User: The target is hydroxyisourate hydrolase.

Target sequence: MLAERRRFRLPWRHAQGRDMMAGGISIHAVDVASGRPAQGLRVEIWRIDPDSSRIADGRLGANGVLDHPIVQGAGVTAGEYEVLFHLGEFFADSDGFLTVTPFRFRIKNVDEHFHLPLKFTRWGYSLFRGA

Starting minibinder: GMSRDEQLHELHNRVLREVEALLRERGVTPPKGVFMAQVIEDGEIDLRVAADDPEILRAVTELASRLIREFIRRVARQ

Folding the sequences together gives this model.
């Protein structure tokens, strides 16, 4: 497997996704090829620092959103987190390259809300911390 | 009007769709040997591409890079 990395500076600073919800982690996922919310996509959310524990394990609803107490902050403490998107299972593709897609981020202030919009196809994904 | 979040969502949609179209045109079927991720943090777009085939790696990287640069030029004029 060969790899390339490129970085591009935006002419503007994207504001962090703060909203009226205090704390928590929210997930919204869309299959871009079909245009449909990713109903049924399994998502795990782990705190991996200071120690490893799974805080959420759920499947996205019909609107492509995770319905779990973690959205309101349950189990969220300061630390490093890893979200696992089970895209291989979602596509039901045993030969697929995309099996489990991780995304890591750090929470310093548990009162900030972290909204993670995932967009994907069978070949890749895009993420940013959204509003 | 389009917020910055909405513009980023549209960029991501376009890059994902165009890369998929390129791979289909070249006969690359899922799930063989290619991966692309775009992550935005602190005013930067971080593009990562991995592939088994160097020609696919280059083509996907160049296409995604071109689309991102076109986006940046467009929004800089706003």
């Amino acid at each position: 497997m060969l790899a390339e990395r490129r970085r591009f500076r935006l002419p503007w600073r994207h504001a962090q996704g703060r909203d009226m919800m205090a704390g928590g982690i929210s997930i919204h996922a869309v299959d871009v090829a079909s245009g449909r919310p990713a109903q049924g996509l399994r998502v795990e959310i782990w705190r991996i620092d200071p120690d490893s524990s799974r805080i959420a394990d759920g499947r996205l609803g019909a609107n492509g959103v995770l319905d779990h107490p973690i959205v309101q902050g349950a189990g969220v403490t300061a630390g490093e987190y890893e979200v696992l998107f089970h895209l291989g299972e979602f596509f039901a593709d045993s030969d697929g390259f995309l099996t489990v897609t991780p995304f890591r981020f750090r929470i310093k202030n548990v009162d900030e809300h972290f909204h993670l919009p995932l967009k994907f196809t069978r070949w890749g994904y895009s993420l940013f911390r959204g509003a | 009007g389009m917020s910055r979040d909405e513009q980023l969502h549209e960029l991501h949609n376009r890059v994902l769709r165009e890369v998929e179209a390129l791979l289909r045109e070249r006969g690359v079927t899922p799930p063989k040997g290619v991966f692309m991720a775009q992550v935005i943090e602190d005013g930067e777009i971080d593009l990562r591409v991995a592939a088994d085939d160097p020609e696919i790696l280059r083509a996907v990287t160049e296409l995604a890079s071109r689309l991102i640069r076109e986006f940046i030029r467009r929004v800089a004029r706003q």

All structures and binding effects here are computed rather than measured, so they may be mistaken.

What does methionine in place of Gln38, in the binder's first strand, do?

Advisor: It is strongly disfavored by the calculation. Gln38 pairs its backbone with target Tyr125 and Leu127 and hydrogen-bonds to Ser126. Methionine lacks the polar amide, which may matter, but the variant cannot be placed reliably enough to tell.

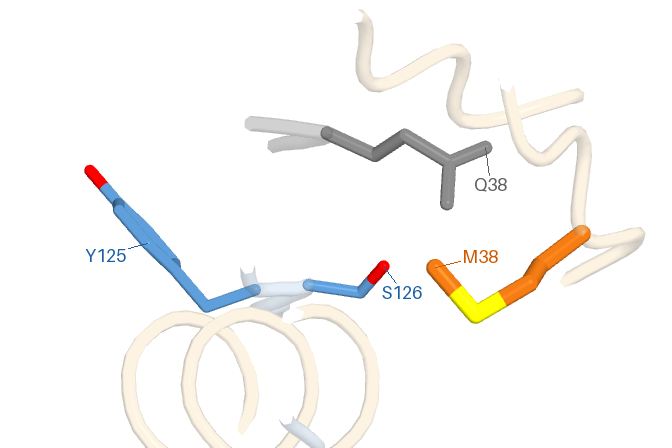
Methionine in place of Gln38, overlaid on the earlier pose near Tyr125 and Ser126, with the old side chain gray, the new one orange and target residues blue. Dashes in these pictures mark polar contacts in a single prediction; the text goes by what most predictions agree on, which may be fewer bonds.

User: And leucine in place of Gly43, in the loop between the strands?

Advisor: That is far inferior by the score. Gly43 makes a backbone hydrogen bond with target Leu10, and the variant has no dependable binding geometry. The loop may need a backbone shape that glycine adopts most easily, or lack room for leucine.

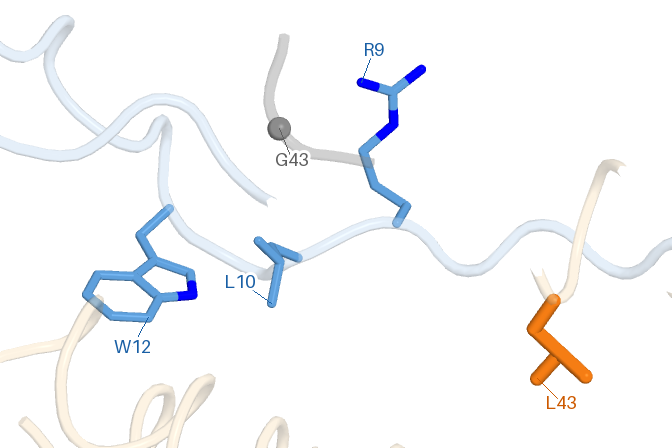
Leucine in place of Gly43, overlaid on the earlier pose near target Arg9, Leu10 and Trp12.

User: What about valine in place of Phe71, in the second helix?

Advisor: The score is essentially unchanged, so Phe71 stays. Its ring rests against target Leu10 and Trp12, whereas valine only grazes Leu10. Binder Ile72 picks up Leu10, perhaps compensating.

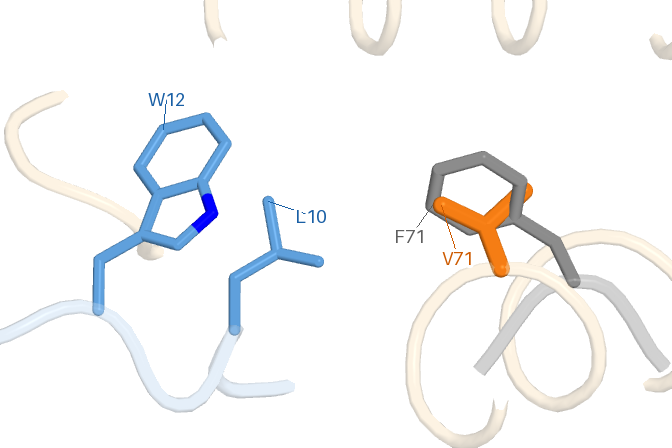
Valine in place of Phe71, with target Leu10 and Trp12.

User: The next round puts arginine in place of Leu16, in the first helix, and tyrosine in place of Leu47, in the second strand.

Advisor: Together they are computed to be very unfavorable, and no trustworthy pose emerges. Leu16 nestles among target Val32, Lys119, Thr121 and Tyr125, while Leu47 lies against Arg6 and Phe8. Added charge or bulk could disturb either site.

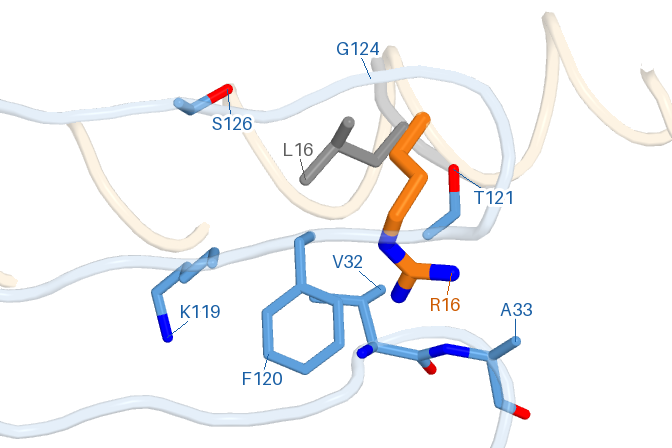
Arginine in place of Leu16, overlaid on the earlier pose near target Val32, Lys119 and Thr121.

User: How about serine in place of Leu16, with lysine in place of Leu57 in the second helix?

Advisor: The calculation disfavors this pair. Serine gives up leucine's contacts and just brushes target Trp123. Lysine hydrogen-bonds to the backbone of target Leu2 and still meets Glu4, but no longer covers Leu2 and Ala3. Lost nonpolar packing at either position could be responsible.

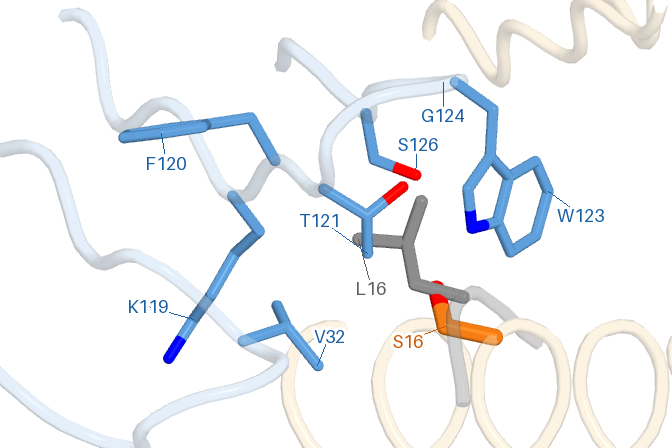
Serine in place of Leu16, with target Val32, Lys119, Thr121 and Trp123.

User: And valine in place of Leu47 alone?

Advisor: It is much inferior by the score, and its placement is uncertain. Leu47 pairs its backbone with target Arg6 and leans on Arg6 and Phe8. Valine generally suits strands, so its shorter reach or different branching is the likelier problem.

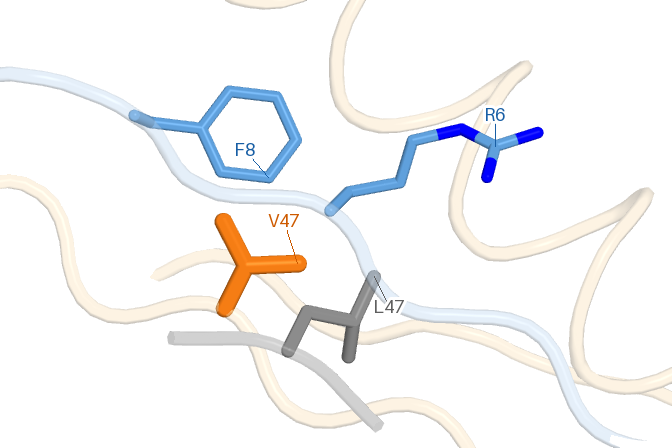
Valine in place of Leu47, overlaid on the earlier pose near target Arg6 and Phe8.

User: What happens with glutamate in place of Val39, in the first strand?

Advisor: This mutation is computed to be favorable and gives the best design so far. Valine hardly reaches target Phe103 and Leu127. Glutamate lies against Phe103 and hydrogen-bonds to Tyr125, suggesting that length and a polar tip help here.

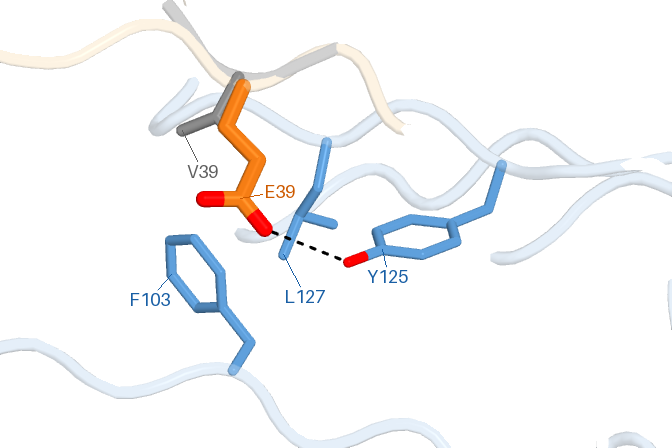
Glutamate in place of Val39, with target Phe103, Tyr125 and Leu127.

User: Next door, what about valine in place of Ile40?

Advisor: It is about neutral by the score and is not adopted. Both residues make a backbone hydrogen bond with target Leu127 and touch Phe128, so isoleucine's extra methyl group seems dispensable.

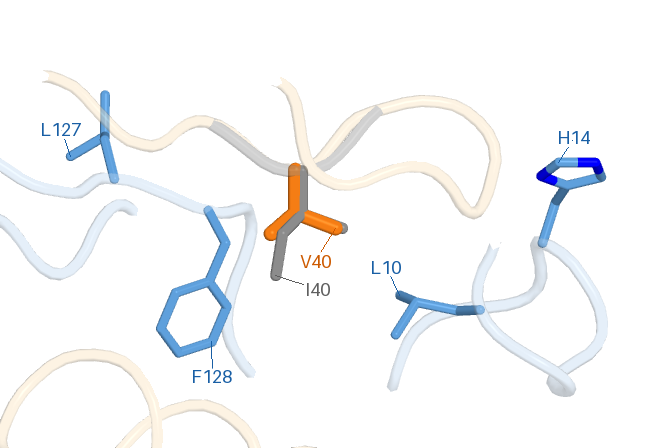
Valine in place of Ile40, with target Leu127 and Phe128.

User: Suppose we have glutamate in place of Arg4, in the first helix, and methionine in place of Gln38?

Advisor: The combination is heavily disfavored by the calculation, with no credible pose. Arg4 lies against target Trp12 and hydrogen-bonds to the backbone of Arg13, which glutamate could not readily imitate. But Met38 fares very poorly alone, so this says little about position 4.

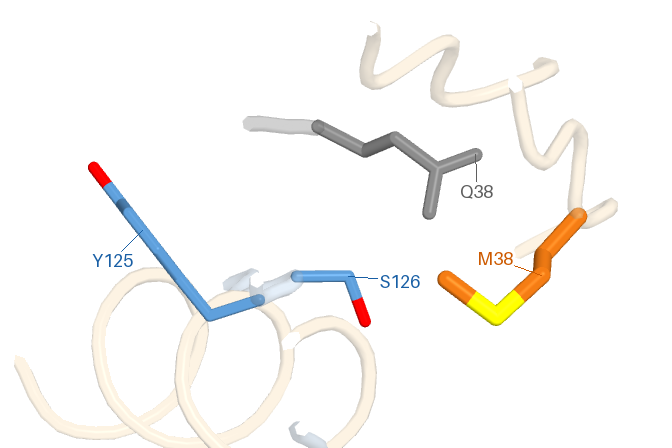
Methionine in place of Gln38, overlaid on the earlier pose near target Tyr125 and Ser126.

User: And phenylalanine in place of Met36, in the first strand?

Advisor: The calculation sees little difference, and Met36 stays. Either residue pairs with target Trp123 and Tyr125 through the backbone, which probably explains the tolerance.

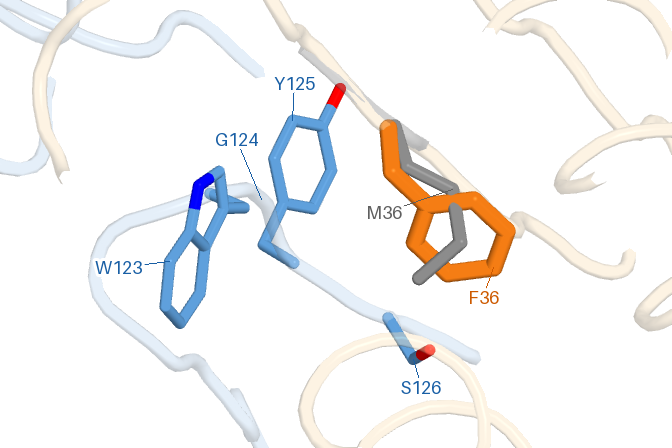
Phenylalanine in place of Met36, with target Trp123 and Tyr125.

User: What does serine in place of Glu39 do?

Advisor: It is inferior by the score. The contact with target Phe103 and the hydrogen bond to Tyr125 both disappear, leaving a faint touch on Leu127. Serine is polar but apparently too short.

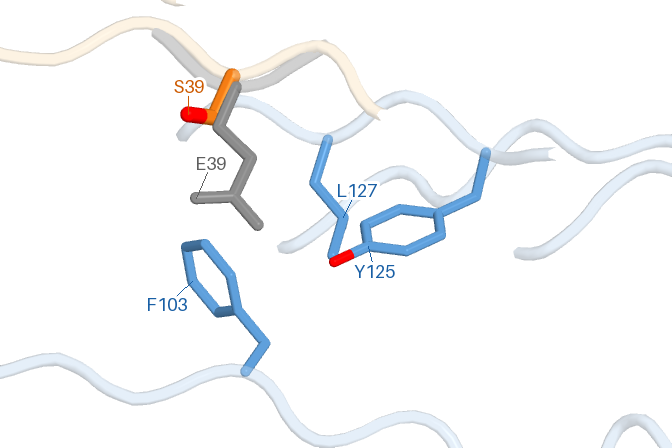
Serine in place of Glu39, with target Phe103, Tyr125 and Leu127.

User: How about isoleucine in place of Leu16, with asparagine in place of Asp52, just beyond the second strand?

Advisor: These are computed to be unfavorable together. Isoleucine meets target Thr121 and Trp123 instead of Val32, Lys119 and Tyr125, and asparagine loosens aspartate's contact with Met1. Leucine's shape may matter, though the two effects cannot be separated.

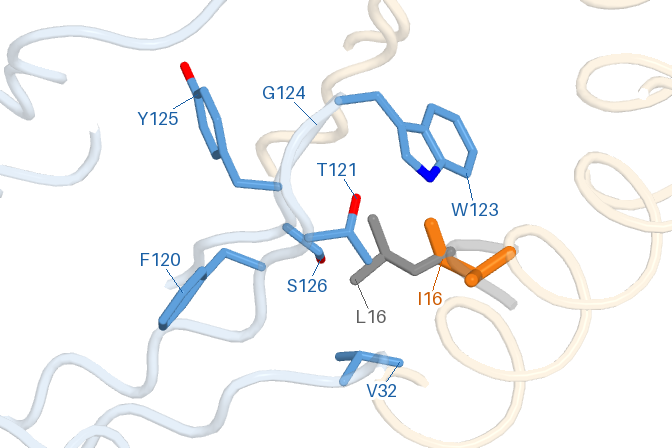
Isoleucine in place of Leu16, with target Val32, Thr121, Trp123 and Tyr125.

User: What of glutamine in place of Glu39 and proline in place of Ile40?

Advisor: The pair is superior by the score and is carried forward. The contacts do not explain why. Gln39 loses the hydrogen bond to target Tyr125 and only skims Phe103 and residues 127 to 129. Proline, lacking a backbone NH, gives up the bond to Leu127 and also leaves Phe128. Elsewhere, binder His12 gains contact with target Lys119, and binder Arg4 bonds to the backbone of target His14.

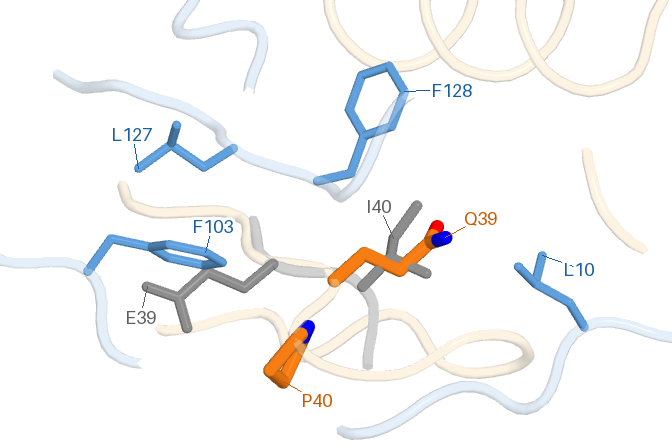
Glutamine in place of Glu39 and proline in place of Ile40, with the old binder overlaid on the new pose near target Phe103, Leu127 and Phe128.

User: And glutamate in place of Pro30, in the loop after the first helix?

Advisor: The calculation disfavors it. Proline sits against target Arg122 and Trp123, while glutamate makes only glancing contact with Trp123 and no salt bridge to the arginine. A rigid, nonpolar ring seems to suit this spot better.

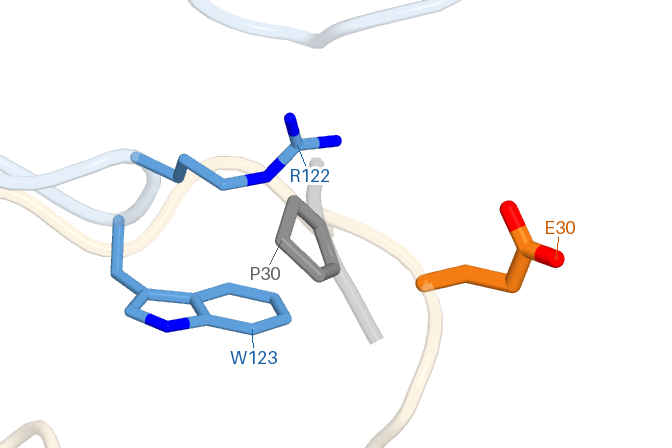
Glutamate in place of Pro30, with target Arg122 and Trp123.

User: What about methionine in place of Gln39, with threonine in place of Ile45 in the second strand?

Advisor: That variant is inferior by the score. Methionine gains contact with target Leu10, His14 and Phe128. Threonine keeps the backbone bond to Phe8, but its side chain meets Phe8 instead of Leu10. Losing polarity at 39 or adding it at 45 might outweigh the new contacts.

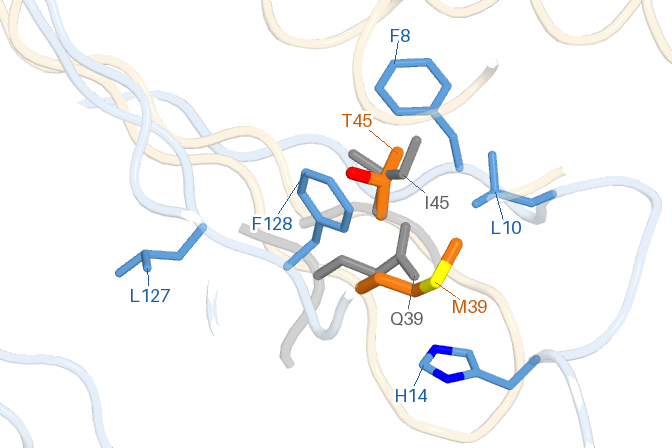
Methionine in place of Gln39 and threonine in place of Ile45, with target Phe8, Leu10, His14 and Phe128.

User: How does serine in place of His12, in the first helix, fare with valine in place of Pro40?

Advisor: This pair is favored by the calculation and becomes the best design so far. Serine keeps histidine's hydrogen bond to target Ser126 while shedding its contacts with Lys119 and Phe128. Valine restores the backbone bond to Leu127 and the contact with Phe128. Repaired strand pairing is a plausible reason, but neither mutation is isolated.

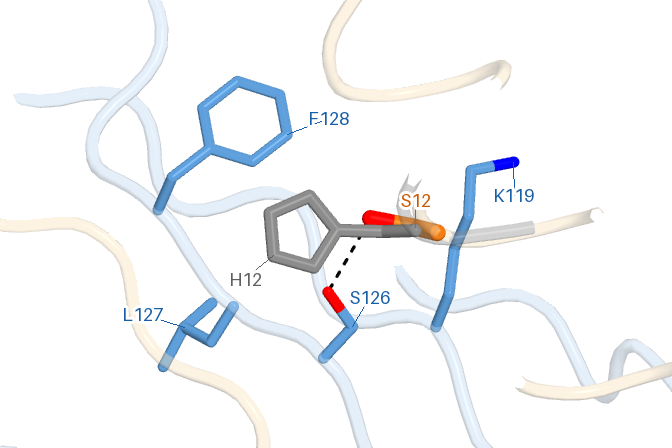
Serine in place of His12, with target Lys119, Ser126 and Phe128.

User: And asparagine in place of Leu16?

Advisor: It is computed to be highly unfavorable. Asparagine keeps target Val32 and Thr121 but loses Lys119, Phe120 and Tyr125. It hydrogen-bonds to Ser126, while binder Gln38 loses its own bond there. A polar group seems a poor trade for leucine's packing.

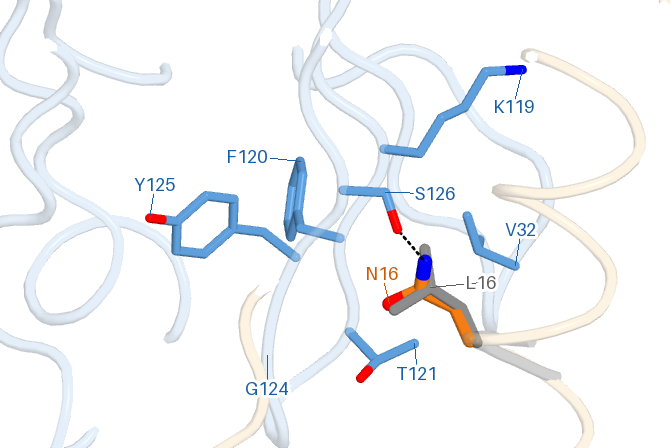
Asparagine in place of Leu16, with target Val32, Lys119, Phe120, Thr121, Tyr125 and Ser126.

User: Which design comes out best overall?

Advisor: The best is this one: GMSRDEQLHELSNRVLREVEALLRERGVTPPKGVFMAQQVEDGEIDLRVAADDPEILRAVTELASRLIREFIRRVARQ

It has serine in place of His12, glutamine in place of Val39 and valine in place of Ile40. It is far superior to the start by the score, and its interface is confidently predicted.

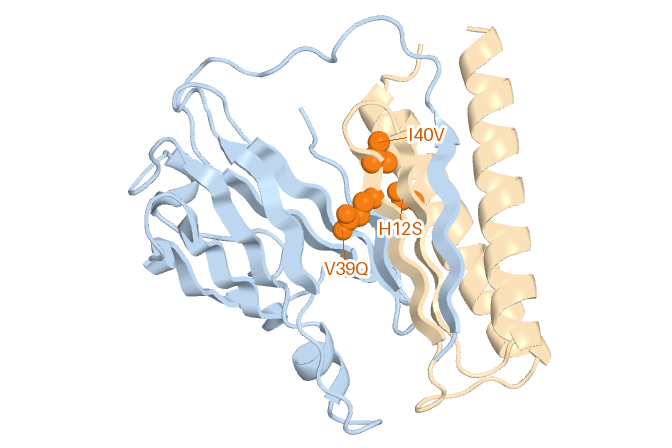
The whole final complex, with the target pale blue, the binder pale orange and side chains that differ from the start as orange spheres.

User: What does this target want from a binder?

Advisor: The predictions favor backbone pairing along two target stretches: binder residues 36, 38 and 40 with Trp123 to Leu127, and binder residues 43 to 51 with Leu2 to Leu10.

On the binder, they favor leucine at 16 and 47, proline at 30, glutamine at 38 and glycine at 43. Position 39 appears to suit a long polar side chain, and Gln39 in the final design reaches target Phe103 and hydrogen-bonds to Tyr125. Serine at 12 with valine at 40 scores well, while 36 and 71 tolerate the nonpolar swaps tried.

The predictions argue against asparagine at 16, glutamate at 30, methionine at 38, serine at 39, leucine at 43 and valine at 47. Every variant that replaces Leu16 scores worse, even one that gains a hydrogen bond there.